A flat protein surface built from strands poses an awkward problem for a binder. Greasy side chains offer grip, but charged ones sit among them, and a good partner has to cover the first without upsetting the second. The target here is Cas2, a CRISPR-associated protein from the bacterium Thermotoga maritima, and the binder is a nanobody. Every structure and every outcome below comes from a structure prediction model, by comparing its scores for the interfaces; nothing was measured, and whether any of these designs really binds is unknown.

The target sequence: MYVIMVYDVNEKRVAKILKIARKYLKWVQNSVLEGELSPGKYEKLKLEVSRLIDEKEDSVRFYVMDSQKVFNLETLGVEKGEDGFIF

The starting nanobody, numbered sequentially along the chain: QVQLQESGGGLVQAGGSLRLSCAASGISLSFNILAWYRQTPGKQRERIAIILRTGYTSYVDSVKGRFTISRDDAKNTMYLQMNSLIPEDTAVYYCNLQEFSPSGVREFWGRGTQVTVSS

This is the structural model for those sequences.
């Protein structure tokens, strides 16, 4: 599966979330990482991110392209800037 | 101001080849997701090829093995190589750019270029 991760987290957690995400994905721009992952590694990534973030103020969006070549959105934390994207 | 401009469309016989180009200005292709779409009259636009920032590519089944998406970052241009064309490939072809950020996704379109495949 191909995953795009976009995060908007409190500044005190930015370095930690980037360090976690870079274990799984390539850092491609500020607050954005992407790459191919196995389903198992994607679930591990989500788990590590969920343990770090503050669900009341942080937002992490995952755009996942499945076998049907369509990106699906999965969000951890609050929903921010979700408008206008979908394939 | 961001602009995308397609070129390279035209009339071709079945079995032939064309290469489409999409030149960008006001934005760098190298940090963005790029795709080709096509549309026939009366139908919705269909994404036929996508190239992601890591170089990962994906195609719809109807063009897989015949079409190749690529990018030339030095020229800030995306390409679609179309081989073994069939009349069903007749459509207006659009380039598409998506910019991901923490605040959302911005999307840009070209004006389109007509491809006509005759039997």

On the target, Tyr2, Ile4, Val6, Tyr63, Met65, Phe71 and Phe87 supply the greasy ground. Lys26, Glu34, Glu36 and Lys69 supply the charge. The starting nanobody meets them mainly with its second and third binding loops (CDR2 and CDR3). In CDR2, Leu52 and Tyr56 rest on Tyr2, while Arg53 forms a salt bridge with Glu34. In CDR3, Phe100 sits among Ile4, Val6, Val32 and Tyr63. This nanobody is the first reference, and each design below is compared with the best one so far.

How does putting phenylalanine in place of Tyr56 in CDR2, together with leucine in place of Gln98 in CDR3, change affinity for the target? It probably raises it, and this pair becomes the reference. Tyr56 lies against the target's Tyr2, Glu36 and Met65; Phe56 keeps Tyr2 and Met65 but leaves Glu36. Gln98 makes only slight contact with Phe85 and Phe87, whereas Leu98 sits firmly on Phe87. A greasy side chain plausibly suits that aromatic neighbour better than a polar one, though the two substitutions are not separated.

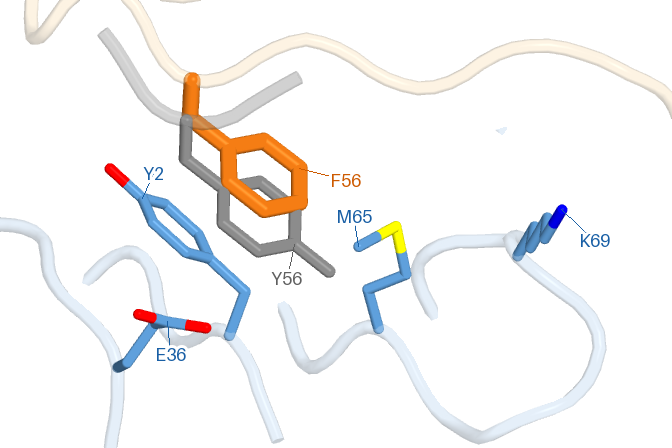
Phenylalanine (orange) in place of the binder's Tyr56 (gray), with the target's Tyr2, Glu36, Met65 and Lys69 in blue. The close-ups each come from a single predicted structure, whose polar contacts are dashed; the discussion ignores those that don't recur across predictions.

What do proline in place of Ser58, in CDR2, and arginine in place of Ser103, in CDR3, do to how well the binder recognises the target? Recognition is predicted to stay essentially the same, so the reference stands. Ser58 has only light contact with Met65 and Lys69, and Pro58 keeps a little of the first. Arg103 reaches toward Arg61, Gly81 and Glu82 without settling on any of them. Perhaps neither position carries much weight here, although two opposing effects could also cancel.

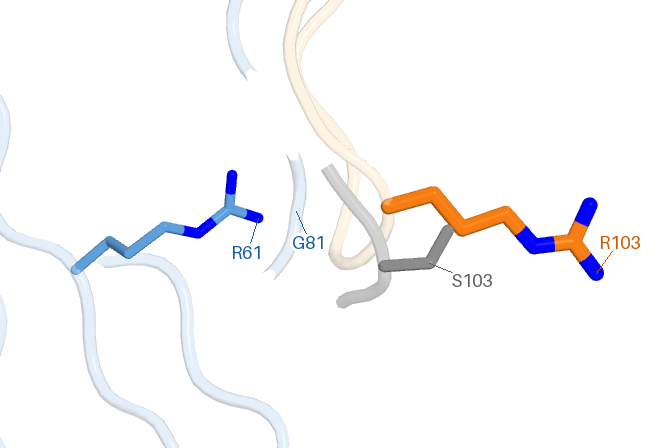
Arginine in place of the binder's Ser103, near the target's Arg61 and Gly81.

Sort this one into stronger binder, weaker binder or no change: aspartate in place of Tyr59, in CDR2, with leucine in place of Gly104, in CDR3. Weaker binder, by a large predicted margin, and the reference is kept. In the reference, the backbone of Tyr59 hydrogen-bonds to the target's Lys69, and Gly104 lightly touches Arg61. The model finds no placement of the new variant that it trusts, so there are no new contacts to explain the fall, or to say which substitution is to blame.

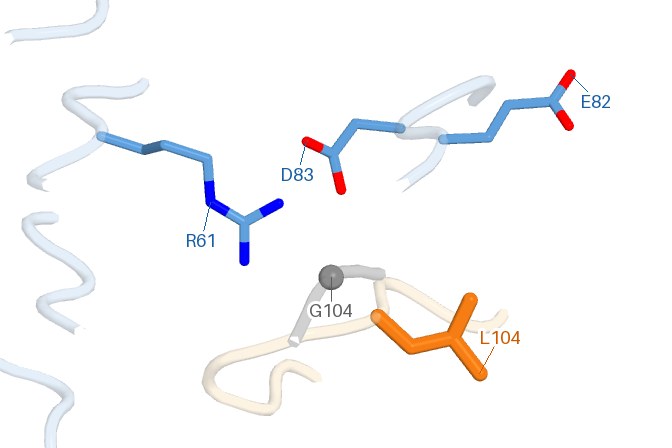
Leucine in place of the binder's Gly104, with the target's Arg61, Glu82 and Asp83.

Is there any binding penalty from phenylalanine in place of Leu52, in the middle of CDR2? None is predicted; it's a bonus, and the variant becomes the reference. Leu52 sits on Tyr2, Ile4 and Glu34. Phe52 stays on Tyr2 and adds Met65 and Phe71, moving off Ile4 and Glu34. The likely reason is that a larger, aromatic side chain covers more of this greasy patch. Next door, Arg53 also regains its contacts with Gln29 and Glu34.

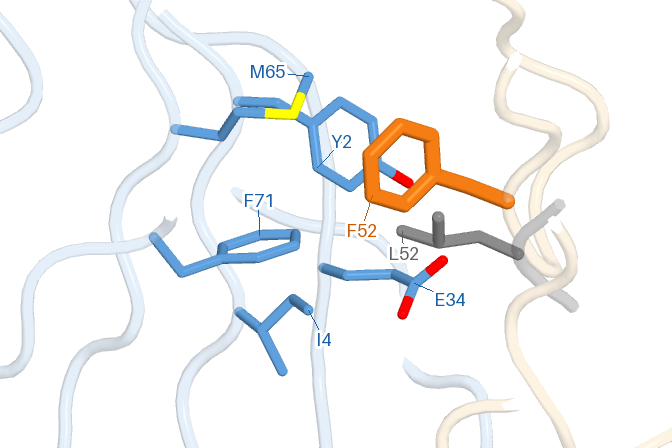
Phenylalanine in place of the binder's Leu52, among the target's Tyr2, Ile4, Glu34, Met65 and Phe71.

True or false: with arginine in place of Thr54, also in CDR2, the nanobody binds the target less tightly than the reference does? True, it is predicted to bind less tightly, and the reference stays. Thr54 hydrogen-bonds to Tyr2 and nestles against Lys26 and Glu34. Arg54 gives up the hydrogen bond and lies over Lys26 and Val28 instead. That puts a positive side chain against a positive lysine, which plausibly accounts for the loss.

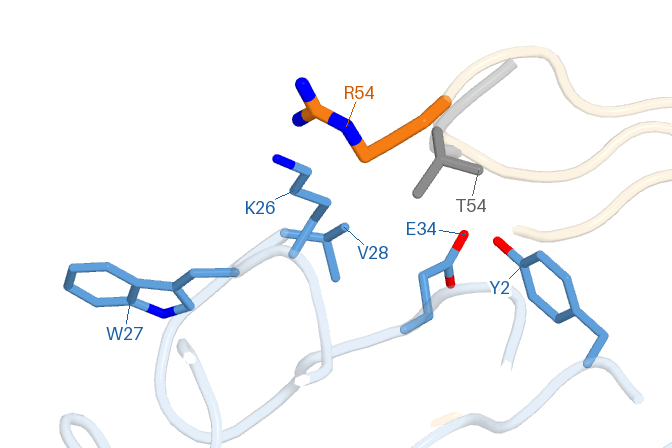
Arginine in place of the binder's Thr54, with the target's Tyr2, Lys26, Trp27, Val28 and Glu34.

A colleague thinks that alanine in place of Arg53, the CDR2 residue holding the salt bridge to Glu34, makes the binder poorer than the reference. Is that so? No, the prediction is that it binds much more strongly, and it becomes the reference. The salt bridge goes, as does the hydrogen bond to Gln29. Ala53 keeps its contact with Val28 and its backbone hydrogen bond to Glu34, and Phe31 now rests on Gln29. The contact list alone would not predict a gain; one possible reason is that a small, neutral residue avoids the cost of stripping water from a charged arginine.

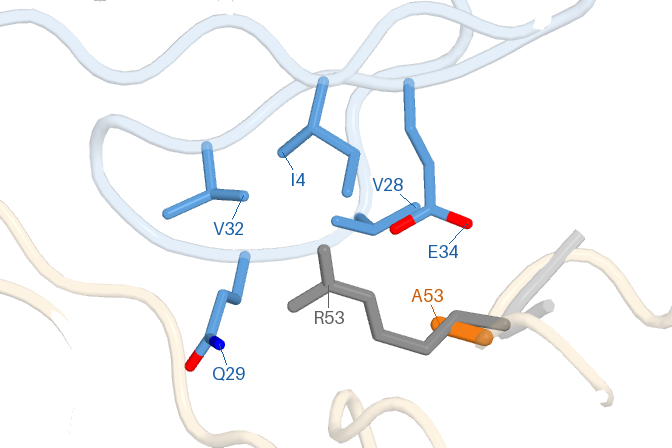
Alanine in place of the binder's Arg53, with the target's Ile4, Val28, Gln29, Val32 and Glu34.

How does glutamate in place of Ser58, at the far end of CDR2, change affinity? It probably leaves it unchanged, and the reference stays. Ser58 now hydrogen-bonds to the target's Lys69. Glu58 replaces that with a salt bridge to the same lysine and also leans on Met65. The opposite charge suits Lys69, but the expected benefit may be offset by the cost of burying it.

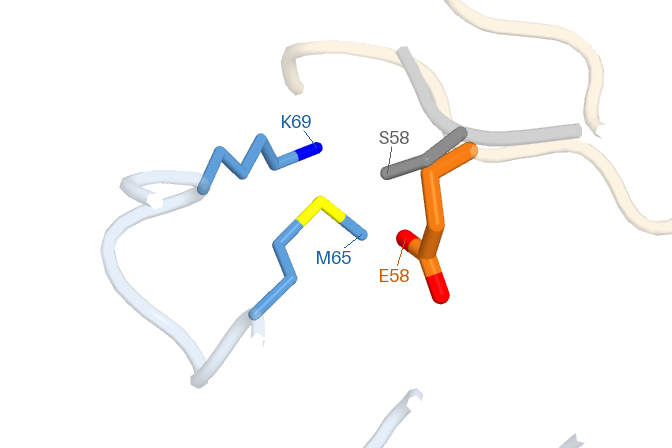
Glutamate in place of the binder's Ser58, beside the target's Met65 and Lys69.

What about histidine in place of Phe31, in the first binding loop (CDR1): does it alter how well the binder recognises the target? Recognition looks essentially the same in the model, so nothing is carried forward. Phe31 rests on Gln29. His31 does too, and adds a side-chain hydrogen bond to the backbone of Val28 and a backbone hydrogen bond to Gln29. Meanwhile Ser58 loses its hydrogen bond to Lys69, so the new polar contacts may simply balance what is lost.

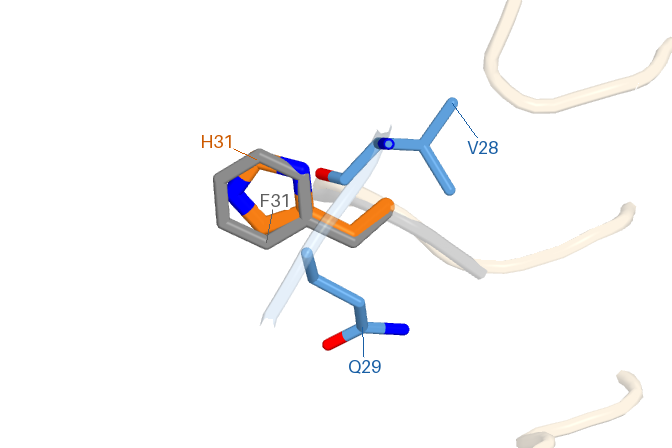
Histidine in place of the binder's Phe31, near the target's Val28 and Gln29.

Stronger, weaker or no change: threonine in place of Phe100, in CDR3? Weaker binder, and predicted to be far weaker, so the reference holds. Phe100 sits on Ile4 and Tyr63. With Thr100 the whole nanobody settles in a different pose, where this residue meets Gln29, Asn30 and Val32 and forms hydrogen bonds with the first two. A small, polar side chain probably cannot replace the greasy anchor that phenylalanine provides.

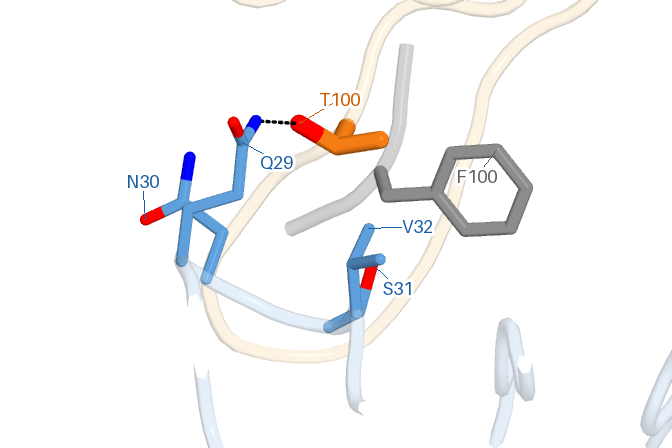
Threonine in place of the binder's Phe100, with the old binder laid onto the new pose and the target's Gln29, Asn30, Ser31 and Val32 shown.

Does leucine in place of Ile50, in CDR2, combined with asparagine in place of Gly104, in CDR3, carry any binding penalty? Yes, a penalty is predicted, and the reference remains. Ile50 lies on Phe71; Leu50 shifts to Met65. Asn104 still only grazes Arg61, as Gly104 did. Nearby, Phe100 gains contact with Val6 while Pro102 loses it. Leaving Phe71 may matter, but the pair cannot be untangled.

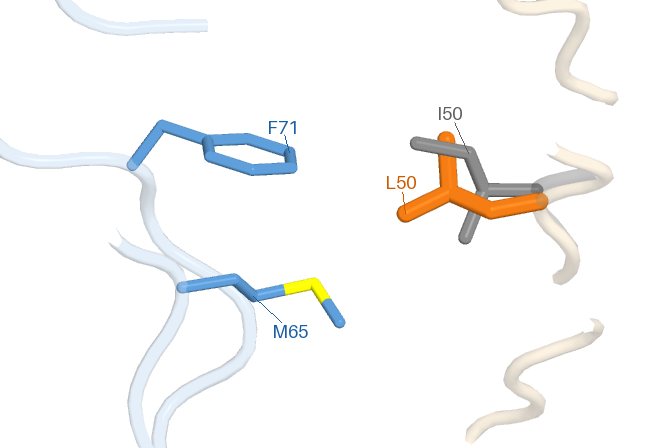
Leucine in place of the binder's Ile50, with the target's Met65 and Phe71.

True or false: arginine in place of Ser58, along with aspartate in place of Glu107 in CDR3, gives a binder less tight than the reference? True, less tight by prediction, and the reference is unchanged. Ser58's hydrogen bond to Lys69 disappears, and Arg58 lies on Met65 instead. Residue 107 has no lasting contact with the target in either version. A positive charge near Lys69 is a plausible culprit, though the second substitution is not ruled out.

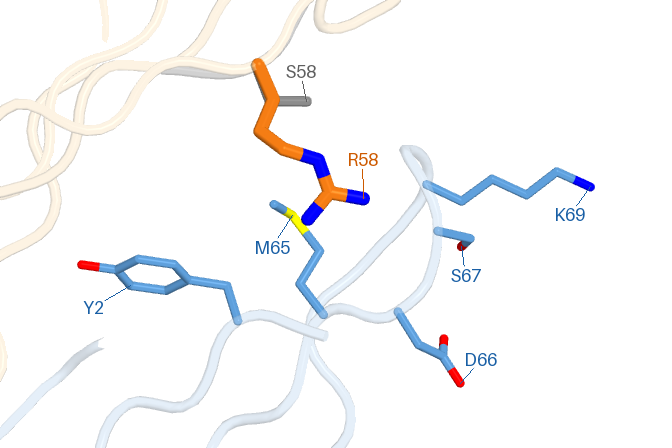
Arginine in place of the binder's Ser58, with the target's Tyr2, Met65, Asp66, Ser67 and Lys69.

Now valine in place of Ile33, in CDR1, and histidine in place of Phe56, in CDR2. Is the colleague right to expect poorer binding than the reference? No, it is expected to bind more strongly, and the pair becomes the reference. Val33 touches Ile4 more lightly than Ile33 did, and His56 keeps Tyr2 but drops Glu36. The gains appear next door: Phe52 now reaches Ile4 and Glu34, and Thr54 hydrogen-bonds to Glu34. Perhaps trimming one side chain lets its neighbours settle better, but the two effects are not separated.

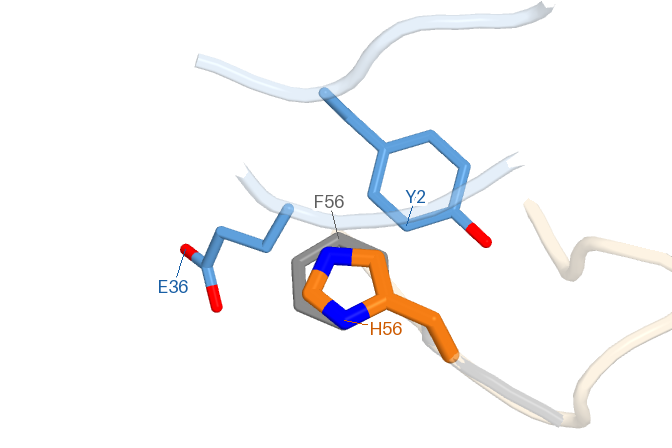
Histidine in place of the binder's Phe56, with the target's Tyr2 and Glu36.

How does proline in place of Phe31 change affinity? It probably leaves it unchanged, and the reference stays. Phe31 covers Val28 and Gln29; Pro31 covers only Gln29. Phe100 gains a backbone hydrogen bond to Gln29, while Thr54 loses one to Glu34 and the backbone of Pro102 loses one to Lys80. Why these shifts come out even is not clear from the contacts.

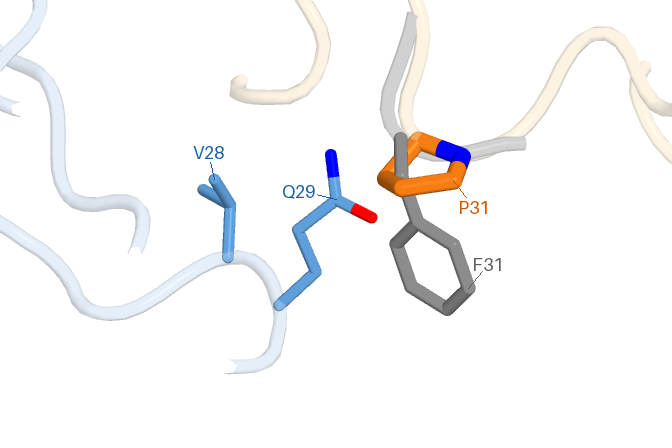
Proline in place of the binder's Phe31, with the target's Val28 and Gln29.

Would tyrosine in place of His56 alter recognition? It is predicted to look essentially the same, and the reference is kept. Both side chains rest on Tyr2, and Tyr56 adds contact and a hydrogen bond with Glu36. Pro102's backbone hydrogen bond to Lys80 is lost, which may offset that. Either ring seems to serve here.

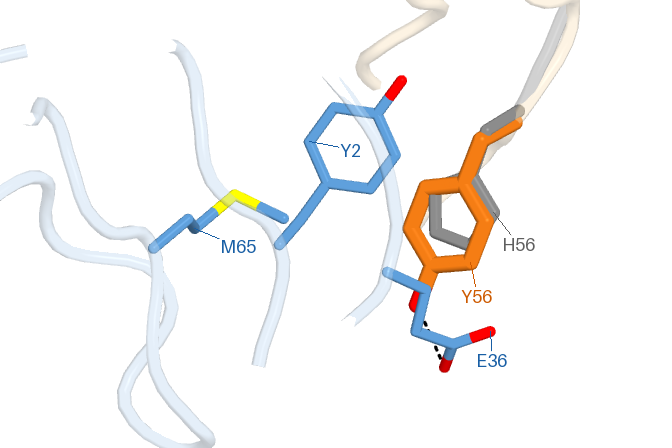
Tyrosine in place of the binder's His56, with the target's Tyr2, Glu36 and Met65.

Stronger, weaker or no change: threonine in place of Ser58 with leucine in place of Pro102, in CDR3? Weaker binder, by a wide predicted margin, so the reference stands. Thr58 has no lasting contact, so the hydrogen bond to Lys69 goes. Pro102 sits on Val6, Asp8 and Ser31; Leu102 keeps the first two, adds Tyr7 and Arg61, and leaves Ser31. Elsewhere Ile50 comes off Phe71, and Thr54 loses a hydrogen bond to Glu34. The disturbance spreads well beyond the substituted residues, and its source is not isolated.

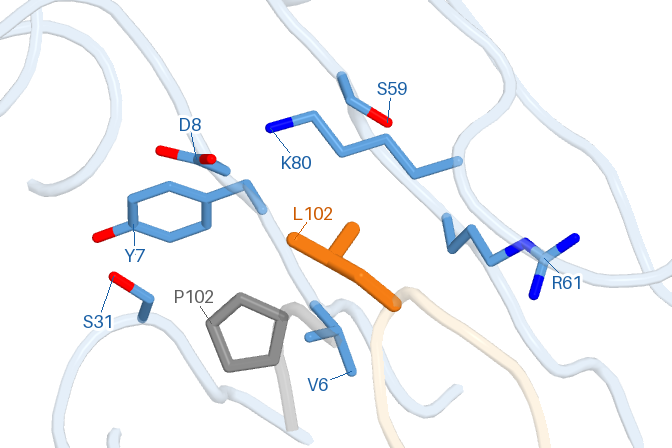
Leucine in place of the binder's Pro102, with the target's Val6, Tyr7, Asp8, Ser31, Ser59, Arg61 and Lys80.

Any binding penalty from aspartate in place of Thr54, joined by phenylalanine in place of Ser101 in CDR3? Yes, a large one is predicted, and the reference remains. Asp54 keeps its hydrogen bond to Tyr2 and its backbone hydrogen bond to Glu34, but its negative charge now sits close to that glutamate. Phe101 barely meets Val6, for all its size. Charge repulsion is a likely contributor, though Phe101 may share the blame.

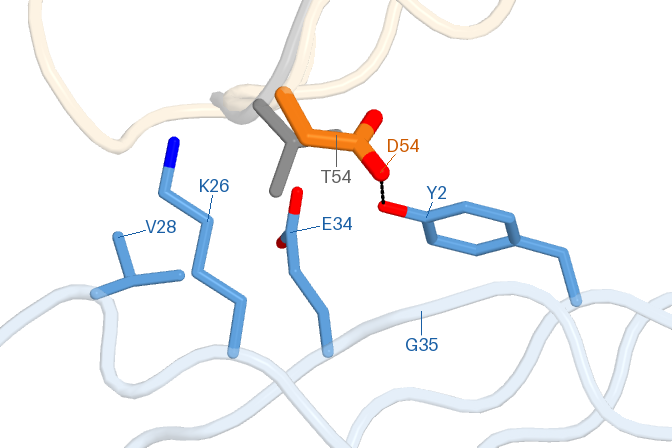
Aspartate in place of the binder's Thr54, with the target's Tyr2, Lys26, Val28, Glu34 and Gly35.

True or false: valine in place of Phe100, plus threonine in place of Gly104, binds less tightly than the reference? True, and far less tightly by prediction, so the reference holds. Phe100 spans Ile4, Tyr63 and Phe87; Val100 reaches only Tyr63. Thr104, like Gly104, merely brushes Arg61. Valine is greasy but small, so lost coverage is a reasonable explanation, with some doubt left by the second substitution.

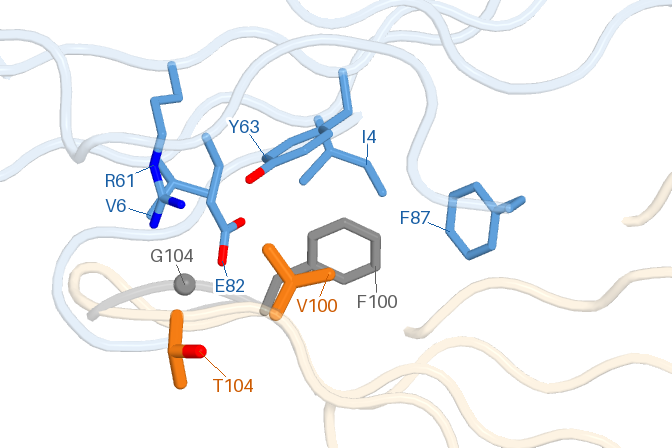
Valine in place of the binder's Phe100 and threonine in place of its Gly104, with the target's Ile4, Val6, Arg61, Tyr63, Glu82 and Phe87.

And threonine in place of Phe31: does it bind more poorly than the reference, as the colleague suspects? No, binding is predicted to be comparable, and the reference is unchanged. Thr31 keeps Gln29, adding a backbone hydrogen bond to it, but gives up Val28. Thr54 loses hydrogen bonds to Glu34 as well. The contacts do not show why this costs so little.

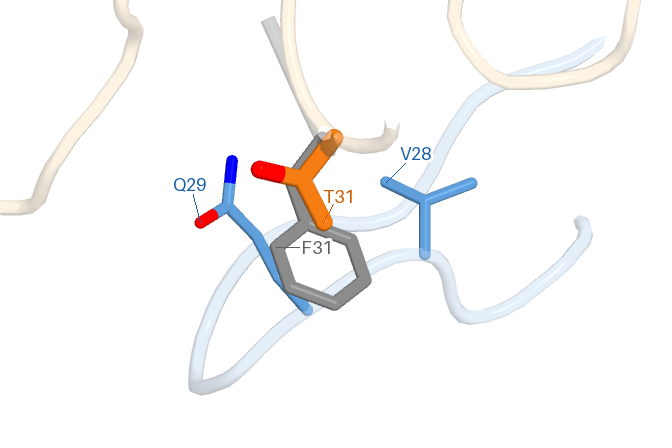
Threonine in place of the binder's Phe31, with the target's Val28 and Gln29.

The best design overall is therefore the one carrying Val33, Phe52, Ala53, His56 and Leu98, predicted to be far better than the starting nanobody: QVQLQESGGGLVQAGGSLRLSCAASGISLSFNVLAWYRQTPGKQRERIAIIFATGHTSYVDSVKGRFTISRDDAKNTMYLQMNSLIPEDTAVYYCNLLEFSPSGVREFWGRGTQVTVSS

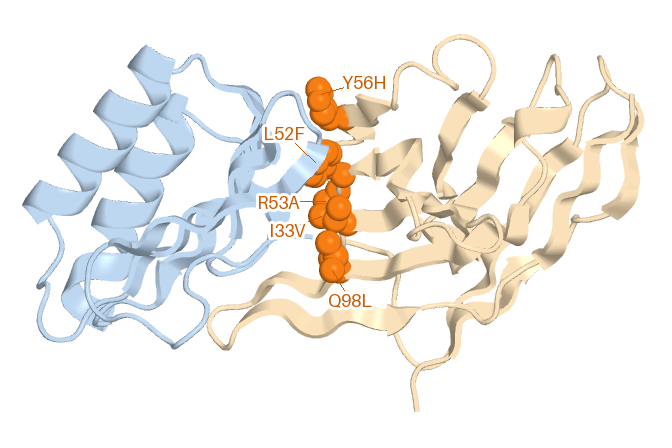
The whole final complex, with the target in pale blue, the binder in pale orange and the side chains that differ from the start as orange spheres.

What does this target want from a binder? Above all, the predictions favor large greasy side chains on its greasy patch. Phe100 looks like the main anchor, reaching Ile4, Tyr63 and Phe87: threonine there is predicted to be far worse on its own, and valine far worse alongside another substitution. Phe52 is favored over leucine, spreading across Tyr2, Ile4, Met65 and Phe71. Leu98 on Phe87 fits the same pattern, though it arrived with a partner.

Around Lys26 and Glu34, the predictions favor small and neutral. Ala53 does much better than arginine, salt bridge or not. Thr54 is best left alone: arginine is worse, and aspartate, tested with a second substitution, far worse. Near Lys69, serine and glutamate at position 58 look equal, while arginine came with a loss in a paired design.

Some positions are forgiving. Phenylalanine, histidine, proline and threonine are interchangeable at 31, as are histidine and tyrosine at 56. Others call for caution: every design that replaced Gly104 was predicted to be worse, and so was the one that replaced Pro102, but always in company, so keeping both is prudent rather than proven. The broad lesson is to cover the greasy patch fully, avoid placing like charges together, and not assume that an extra salt bridge or hydrogen bond will pay for itself.